The starting design was a 121-residue nanobody modelled against the ferredoxin subunit of a non-heme iron oxygenase from a Leptospiraceae bacterium. All structures and binding changes described here were computed, not observed.

Target sequence: MSFIKVAKTSDVSENRMTCVNTRHGRIALTRIGDELFAFENTCTHDDGSLDGGEIQGETVSCPRHGALFNIRTGAVERMPATEPIEVFEVRVSGEDIEIKID

Starting nanobody: QVQLQESGGGLVQAGGSLRLSCAASGTIDRINVMGWYRQAPGKEREFVAAITNFGRTNYADSVKGRFTISRDNAKNTVYLQMNSLKPEDTAVYYCAVIVRSLSTGRSTAYWGQGTQVTVSS

Predicted complex (target, then binder):
């Protein structure tokens, strides 16, 4: 329903995940060019984190079995995952990064 | 809880166009993502296109520039406009939606039954 603050813009780097904890669980933030992205930091194949995975282009990889998820929409692009990850609408308010969780 | 009704598949000549539709109904709190996948005989199901409830889209490289995804949130319906169709687009096309439960905070994927698209040369 509303946006909540999760990080400062200075906390997020190009093509690297910055993980934050929220009431919705673990969320990863990244920057690609001029855009910010927020996505669920959980691989839907095994429920483990995406920590250690890579962001290449607009995809994030699961480091354990190589599932690929599109970070713009959450869609699965490579097996073994069959369920997408959740993605969140992001805005910047001053120096704060906010996401819409509920 | 959620039912998906797909339509718009069929037989078409190469170079032609088709528009697929998928309407979601039932007990639906929020549809976060709607999308299309396809599966040709003997191949794994592959991603085609997806659209979020806040307007972001992505496409498989093989369909960029030819296919356009859109959604009508008032009707809980997703569309796939397929132009410049090629024989290699022949597949069963599956609608998928991700529904978030506001009471539990969980997201669940629902899949359609599939609709056949056949592109003849």
């Amino acid at each position: 329903m509303s946006f909540i603050k999760v990080a400062k813009t200075s906390d997020v780097s190009e093509n690297r995940m910055t993980c934050v904890n929220t009431r919705h669980g673990r969320i990863a933030l990244t920057r690609i060019g001029d855009e910010l992205f927020a996505f669920e930091n959980t691989c839907t194949h095994d429920d483990g984190s995406l920590d250690g995975g890579e962001i290449q282009g607009e995809t994030v990889s699961c480091p354990r079995h190589g599932a690929l998820f599109n970070i713009r929409t959450g869609a699965v692009e490579r097996m073994p995952a069959t369920e997408p990850i959740e993605v969140f609408e992001v805005r910047v308010s001053g120096e704060d990064i906010e996401i819409k969780i509920d | 809880q959620v039912q998906l009704q797909e339509s718009g598949g069929g037989l078409v000549q190469a170079g032609g166009s088709l528009r697929l539709s998928c309407a979601a109904s039932g007990t639906i709190d929020r549809i976060n993502v709607m999308g299309w996948y396809r599966q040709a005989p003997g191949k794994e199901r592959e991603f085609v296109a997806a659209i979020t409830n806040f307007g972001r889209t992505n496409y498989a490289d093989s369909v960029k520039g030819r296919f356009t995804i859109s959604r009508d949130n008032a009707k809980n319906t997703v569309y796939l406009q397929m132009n410049s169709l090629k024989p290699e687009d022949t597949a069963v096309y599956y609608c998928a939606v991700i529904v978030r439960s506001l009471s539990t905070g969980r997201s669940t994927a629902y899949w359609g039954q599939g609709t056949q698209v056949t592109v003849s040369s």

Residues are numbered sequentially along each chain, without an antibody numbering scheme. The nanobody sat mostly on target loops. Its CDR2 covered target R72 and T73 and reached the V87–E89 stretch, while framework F47 rested on target A75. CDR1 and CDR3 met the target around P84, E86 and the C-terminus, where binder R100 formed salt bridges with E86 and D102. Each mutant was built on the baseline, the best design up to that point, and compared with it.

## Mutant 1: R30V, N32K, A50V, G105R

Binder R30 hydrogen-bonded to the backbone of target I101, and N32 to target E86. A50 packed against target T73, and G105 grazed target H24. After these substitutions, the binder showed a predicted loss in affinity. No reliable pose emerged. Disrupted CDR1 hydrogen bonds were a plausible cause, but no single change could be blamed.

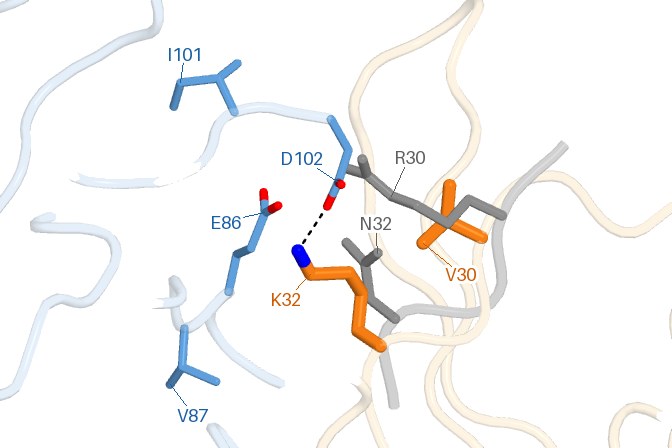
N32K and R30V near target E86, V87, I101 and D102, with old side chains gray, new ones orange and target residues blue. Dashes in these pictures mark polar contacts in a single prediction; the text goes by what most predictions agree on, which may be fewer bonds.

## Mutant 2: T57D

Binder T57, in CDR2, only brushed target R72 and T73. Where T57D was made, predicted affinity climbed, and this mutant became the baseline. The aspartate remained just as peripheral, and binder R100 lost its hydrogen bond to target H24. A negative charge near target R72 may have helped, but the contacts did not explain the gain.

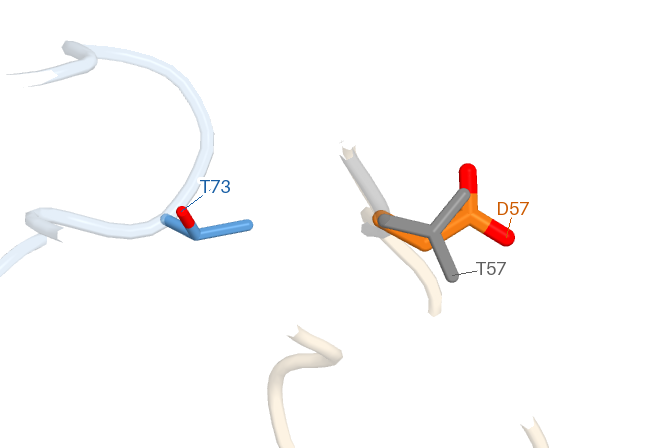
T57D beside target T73.

## Mutant 3: T52I, F54K

In CDR2, T52 packed on target T73, and F54 lay against target V87, F88 and E89. The double mutant was predicted to be strongly affinity-lowering. It could not be placed confidently on the target. Lysine probably made a poor replacement for a ring on a partly hydrophobic patch, although the bulkier isoleucine could also have contributed.

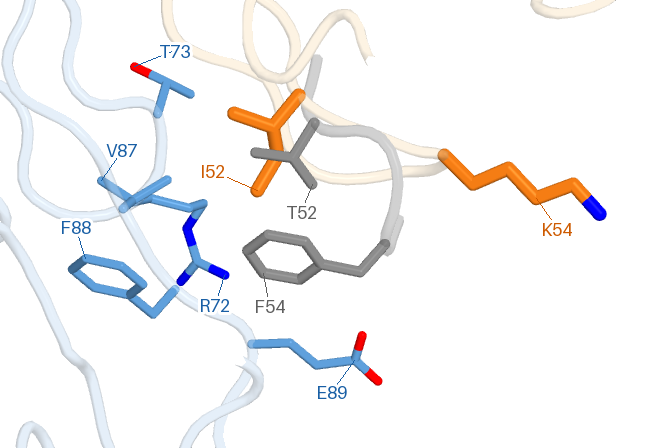
T52I and F54K with target R72, T73, V87, F88 and E89.

## Mutant 4: N32L, D57T, N58E, T108S

Binder N32 hydrogen-bonded to target E86. N58 packed on target N70 and T73 and hydrogen-bonded to T73 and E77. D57 skimmed target R72 and T73, and T108 had no lasting contact. With these substitutions installed, the model predicted a far inferior binder. The pose was uncertain. Leucine could not keep the bond to E86, and the new glutamate may have been repelled by target E77.

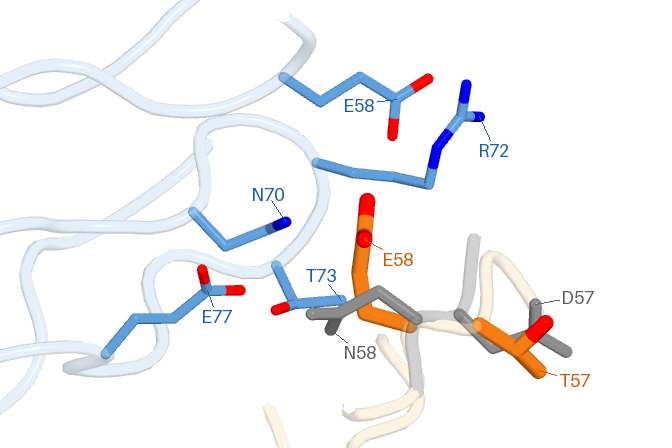
N58E and D57T, laid onto the baseline pose, near target E58, N70, R72, T73 and E77.

## Mutant 5: I98M, S107N

In CDR3, I98 packed on target P84, and S107 hydrogen-bonded to target E86. Relative to the baseline, the pair seemed in the model to favor complex formation strongly, and it was carried forward.

M98 reached both P84 and E86, while N107 kept the hydrogen bond. Elsewhere, binder V33 gained packing on P84 and A109 on target E83, and R30 exchanged a backbone hydrogen bond to target D102 for a salt bridge. Flexible, unbranched methionine may have let the loops settle closer, though its effect was not separated from that of S107N.

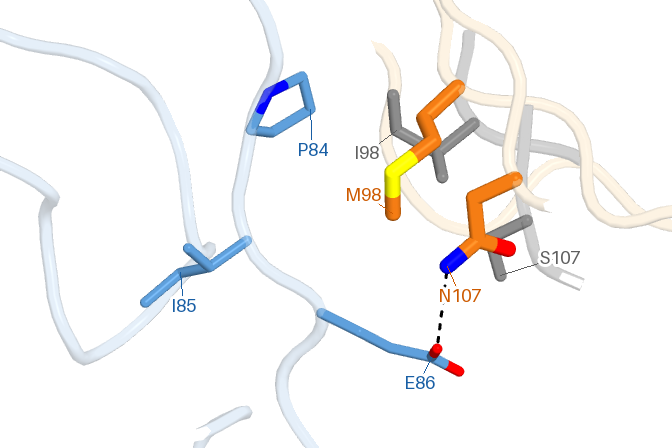
I98M and S107N beside target P84, I85 and E86.

## Mutant 6: N32L

Binder N32, in CDR1, still hydrogen-bonded to target E86. After N32L alone, the binder showed a large predicted loss in affinity. Leucine made no steady contact. Binder M98 and N107 also lost hold of E86, and R100 lost its salt bridge to target D102. The polar amide had apparently helped organize its neighbors around this acidic site.

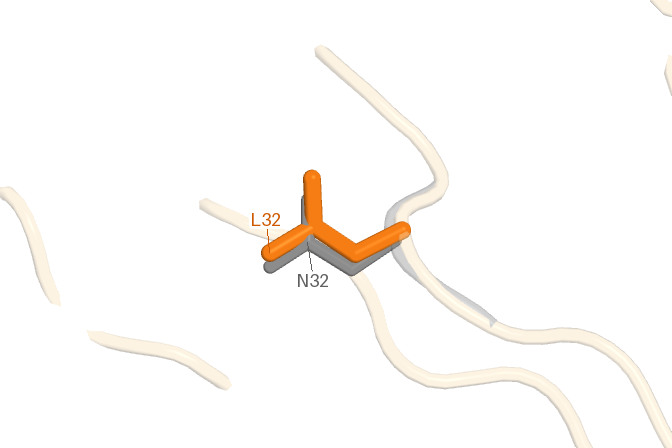
N32L, with the old binder laid onto the new pose and no target residue close enough to be drawn.

## Mutant 7: N32L, N58S

Binder N32 bonded to target E86, while N58 touched target N70, T73 and E77. Where both were replaced, predicted affinity slipped. L32 packed on E86 without hydrogen-bonding, and the salt bridge from binder R100 to target D102 again disappeared. S58 kept its packing and hydrogen bond with T73, and binder D57 gained a backbone hydrogen bond to target R72. The loss was milder than with N32L alone, suggesting that serine partly compensated.

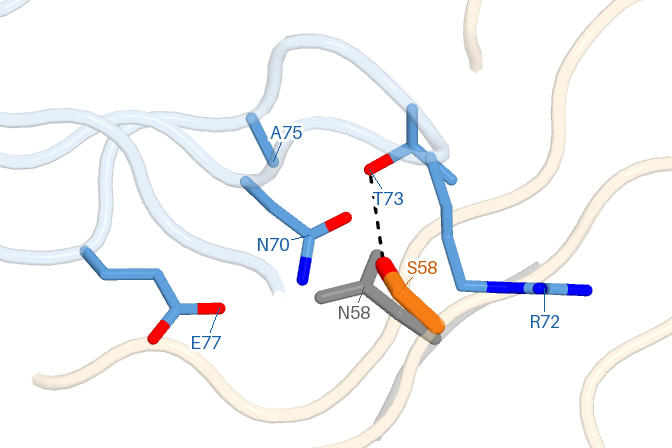
N58S among target N70, R72, T73, A75 and E77.

## Mutant 8: R56I, D57T, N58S, M98F

Binder R56 formed a salt bridge with target E35, hydrogen-bonded to the L36 backbone and packed on F37 and R72. Binder D57 grazed R72 and T73, N58 engaged N70, T73 and E77, and M98 lay on P84 and E86. This mutant was predicted to be strongly affinity-lowering.

I56 retained only R72, S58 only T73 and F98 only P84, while T57 stayed marginal. Binder R30 also lost target M1 and D102, and N32 lost E86. The penalty may have reflected contacts thinning across all the CDRs.

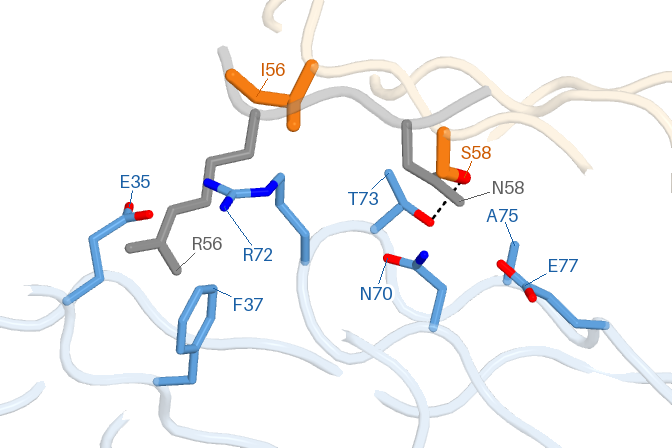
R56I and N58S with target E35, F37, N70, R72, T73 and E77.

## Mutant 9: N32R, I51A, D57A, N58V

Binder N32 and N58 supplied hydrogen bonds to target E86 and to T73 and E77, respectively. I51 and D57 lay at the fringe, near target T73. With these substitutions installed, the binder was predicted to be far inferior. No dependable pose was found. Arginine may have been too long for position 32 despite its complementary charge, and the valine side chain could not hydrogen-bond to T73.

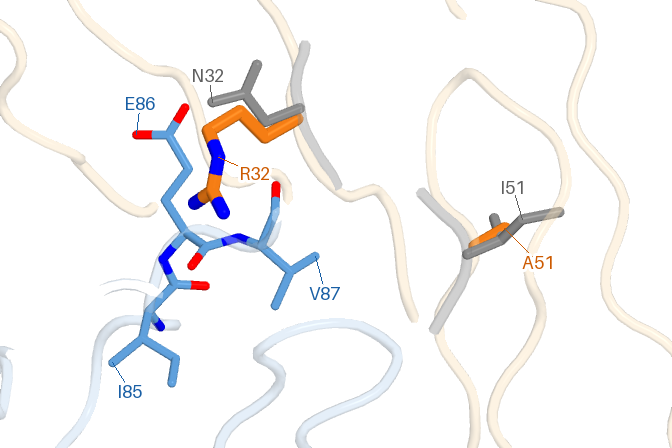
N32R and I51A, laid onto the baseline pose, near target I85, E86 and V87.

## Mutant 10: T52V

Binder T52 packed on target T73, and the substitution swapped its hydroxyl for a methyl group. Relative to the baseline, T52V seemed in the model to disfavor complex formation strongly. Yet valine kept T73 and also reached target V87. The contacts did not account for the loss, a reminder that added packing need not improve a design.

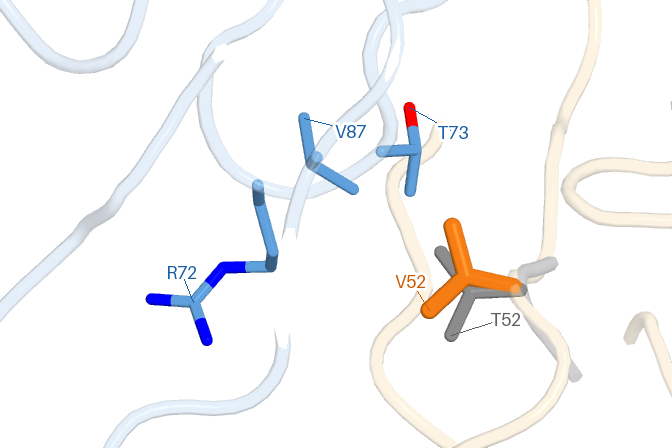
T52V with target R72, T73 and V87.

## Mutant 11: V33A

Binder V33, in CDR1, packed against target P84. After V33A, the binder showed a large predicted loss in affinity. The model no longer settled on a pose. Trimming valine to a methyl group probably left a gap against the proline ring or removed support for the surrounding loops.

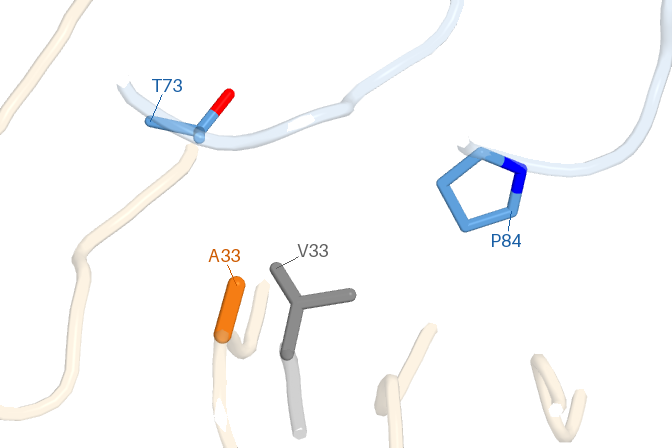
V33A near target T73 and P84.

## Mutant 12: T52V, D57A, N58S, T108S

Binder T52 packed on target T73, D57 brushed R72 and T73, and N58 engaged N70, T73 and E77. T108 made no steady contact. Where these substitutions were made together, predicted affinity climbed, giving a new baseline.

V52 packed on T73, and S58 both packed on it and hydrogen-bonded to it. A57 stayed peripheral and S108 remained out of contact. Binder R56 gave up target E35 and L36 and hydrogen-bonded to the R72 backbone. Since T52V alone had been costly, its effect evidently depended on context. Smaller neighbors may have let CDR2 reseat, but no one substitution could be credited.

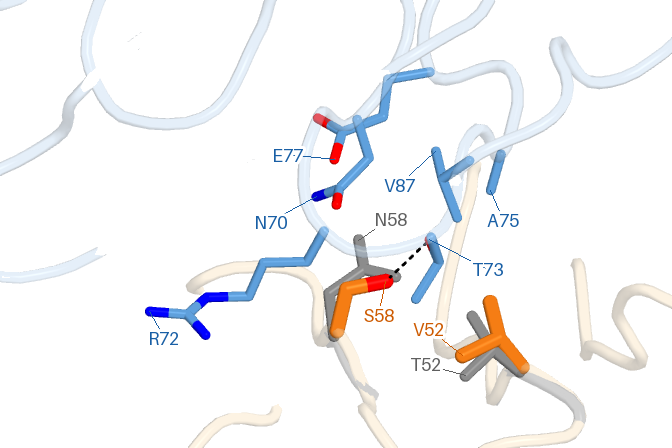
N58S and T52V with target N70, R72, T73, A75, E77 and V87.

## Mutant 13: S58Y

Binder S58 lay against target T73 and hydrogen-bonded to it. S58Y was predicted to be strongly affinity-lowering. The mutant had no convincing pose. Tyrosine also carries a hydroxyl, but on a large ring that probably could not fit where serine and asparagine had.

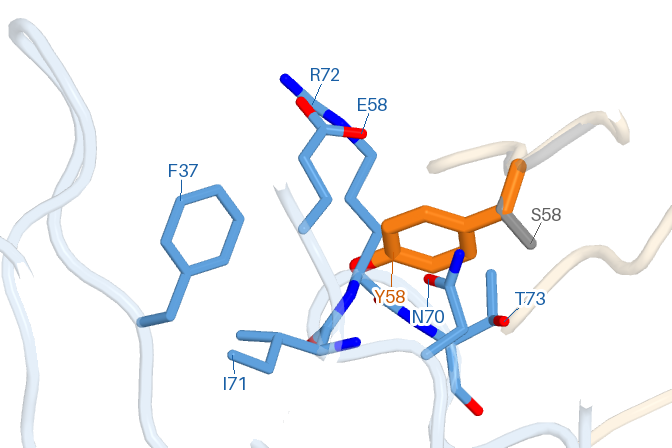
S58Y, laid onto the baseline pose, near target F37, N70, I71, R72 and T73.

## Mutant 14: F54V, R56K, S58G, R100S

Binder F54 covered target V87–E89, R56 engaged F37 and R72, S58 bonded to T73, and R100 paired with E86 and D102. With all these positions replaced, the model predicted a far inferior binder. Its placement was unresolved. Aromatic packing, a hydroxyl and salt bridges were removed together, so their separate costs remained unknown.

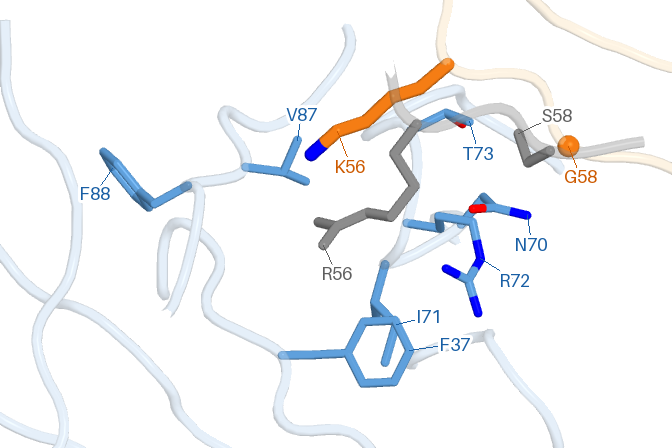
R56K and S58G with target F37, N70, R72, T73, V87 and F88.

## Mutant 15: R56I

Binder R56 packed on target F37 and R72 and hydrogen-bonded to the R72 backbone, despite the neighboring positive charges. Relative to the baseline, R56I seemed in the model to disfavor complex formation. Isoleucine retained only the packing on R72. Arginine's reach and hydrogen bonding apparently outweighed any repulsion.

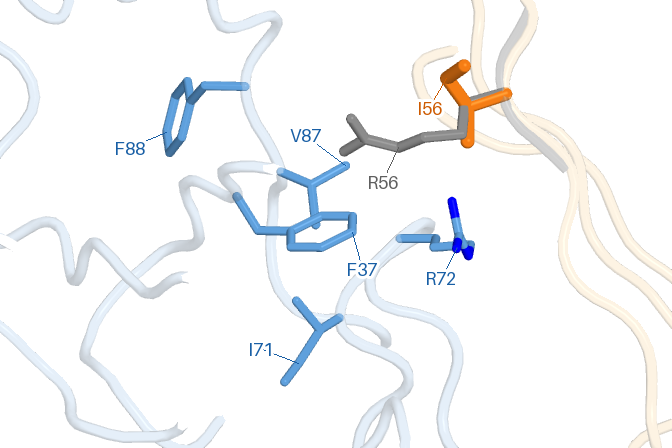
R56I beside target F37, I71, R72, V87 and F88.

## Mutant 16: R30Y, F54G

Binder R30 packed on target M1 and formed a salt bridge with D102, while F54 rested on target V87–E89. After these substitutions, the binder showed a large predicted loss in affinity. No pose could be trusted. Tyrosine lacked the charge and glycine lacked the ring, and either loss might have sufficed.

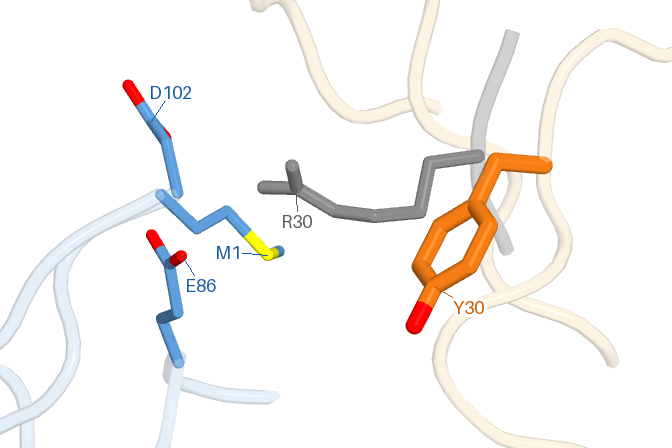
R30Y near target M1, E86 and D102.

## Mutant 17: R30V

Binder R30 spanned the target's termini, M1 and D102. Where R30V alone was made, predicted affinity fell steeply. Valine had no lasting contact with the target. The position appeared to need a long side chain able to reach and pair with the aspartate.

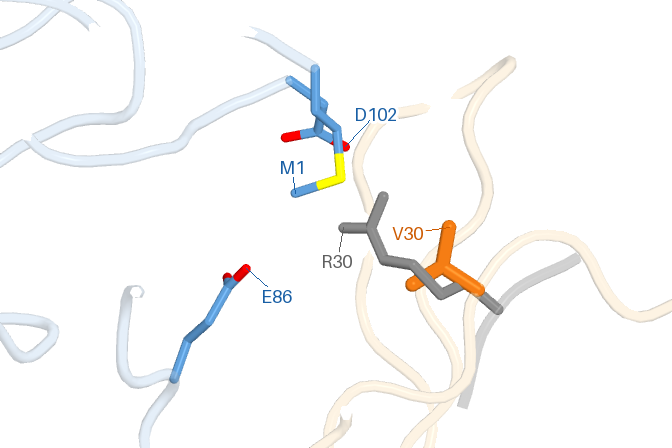
R30V near target M1, E86 and D102.

## Mutant 18: R30K, I51L, F54L, L102T

Binder R30 engaged target M1 and D102, and F54 packed on target V87–E89. Binder I51 and L102 only grazed target T73 and D102, respectively. This mutant was predicted to be strongly affinity-lowering. It yielded no reliable pose. Preserving charge at 30 and hydrophobicity at 54 was not enough in this combination, perhaps because side-chain shape mattered too.

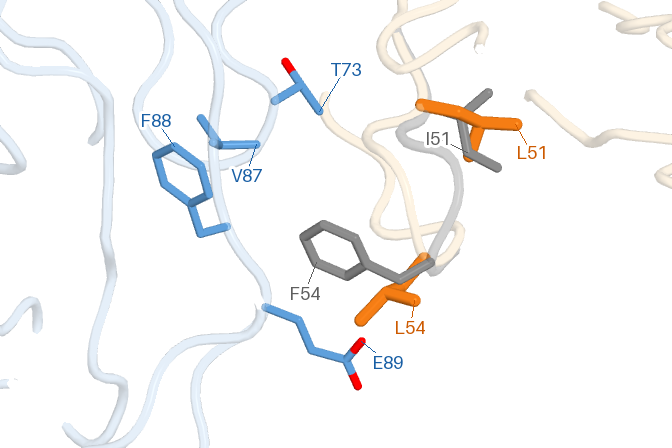
F54L and I51L, laid onto the baseline pose, with target T73, V87, F88 and E89.

## The resulting design

Mutant 12 was the best design overall, with a confidently modelled interface and much stronger predicted binding than the start. It carried T52V, T57A, N58S, I98M, S107N and T108S.

Final nanobody: QVQLQESGGGLVQAGGSLRLSCAASGTIDRINVMGWYRQAPGKEREFVAAIVNFGRASYADSVKGRFTISRDNAKNTVYLQMNSLKPEDTAVYYCAVMVRSLSTGRNSAYWGQGTQVTVSS

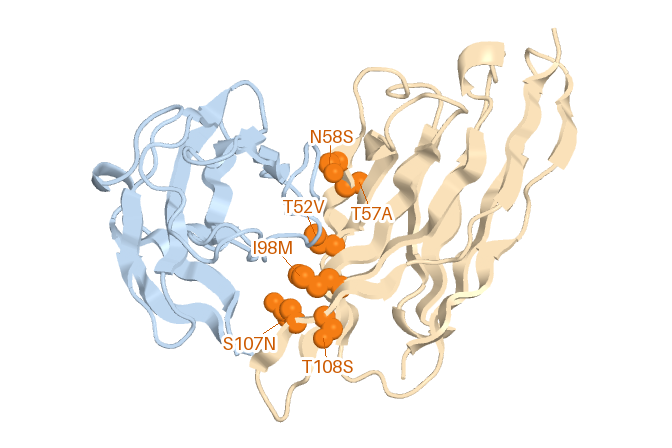
The final complex, with the target pale blue, the binder pale orange and side chains that differ from the start shown as orange spheres.

At the target's acidic E86 and D102, the predictions favored binder arginines at 30 and 100 and asparagine at 107, although R100 was never changed alone. They also favored keeping N32 over leucine, even though its bond to E86 was not among the final contacts. Target P84 suited nonpolar packing from binder V33 and M98.

Target T73 suited compact side chains: binder A50, a small hydrogen-bonding residue such as serine at 58, and valine at 52 only alongside its accompanying substitutions. Binder R56 served target F37 and R72 better than isoleucine did. F54 covered target V87–E89, and every mutant replacing it fared badly, though each carried other changes. Framework Y37 and F47 completed the interface along target V76, A75 and E77.

The predictions argued against a bulky ring at binder position 58, shortening V33 or R30, making position 32 hydrophobic, and judging a CDR2 substitution apart from its neighbors.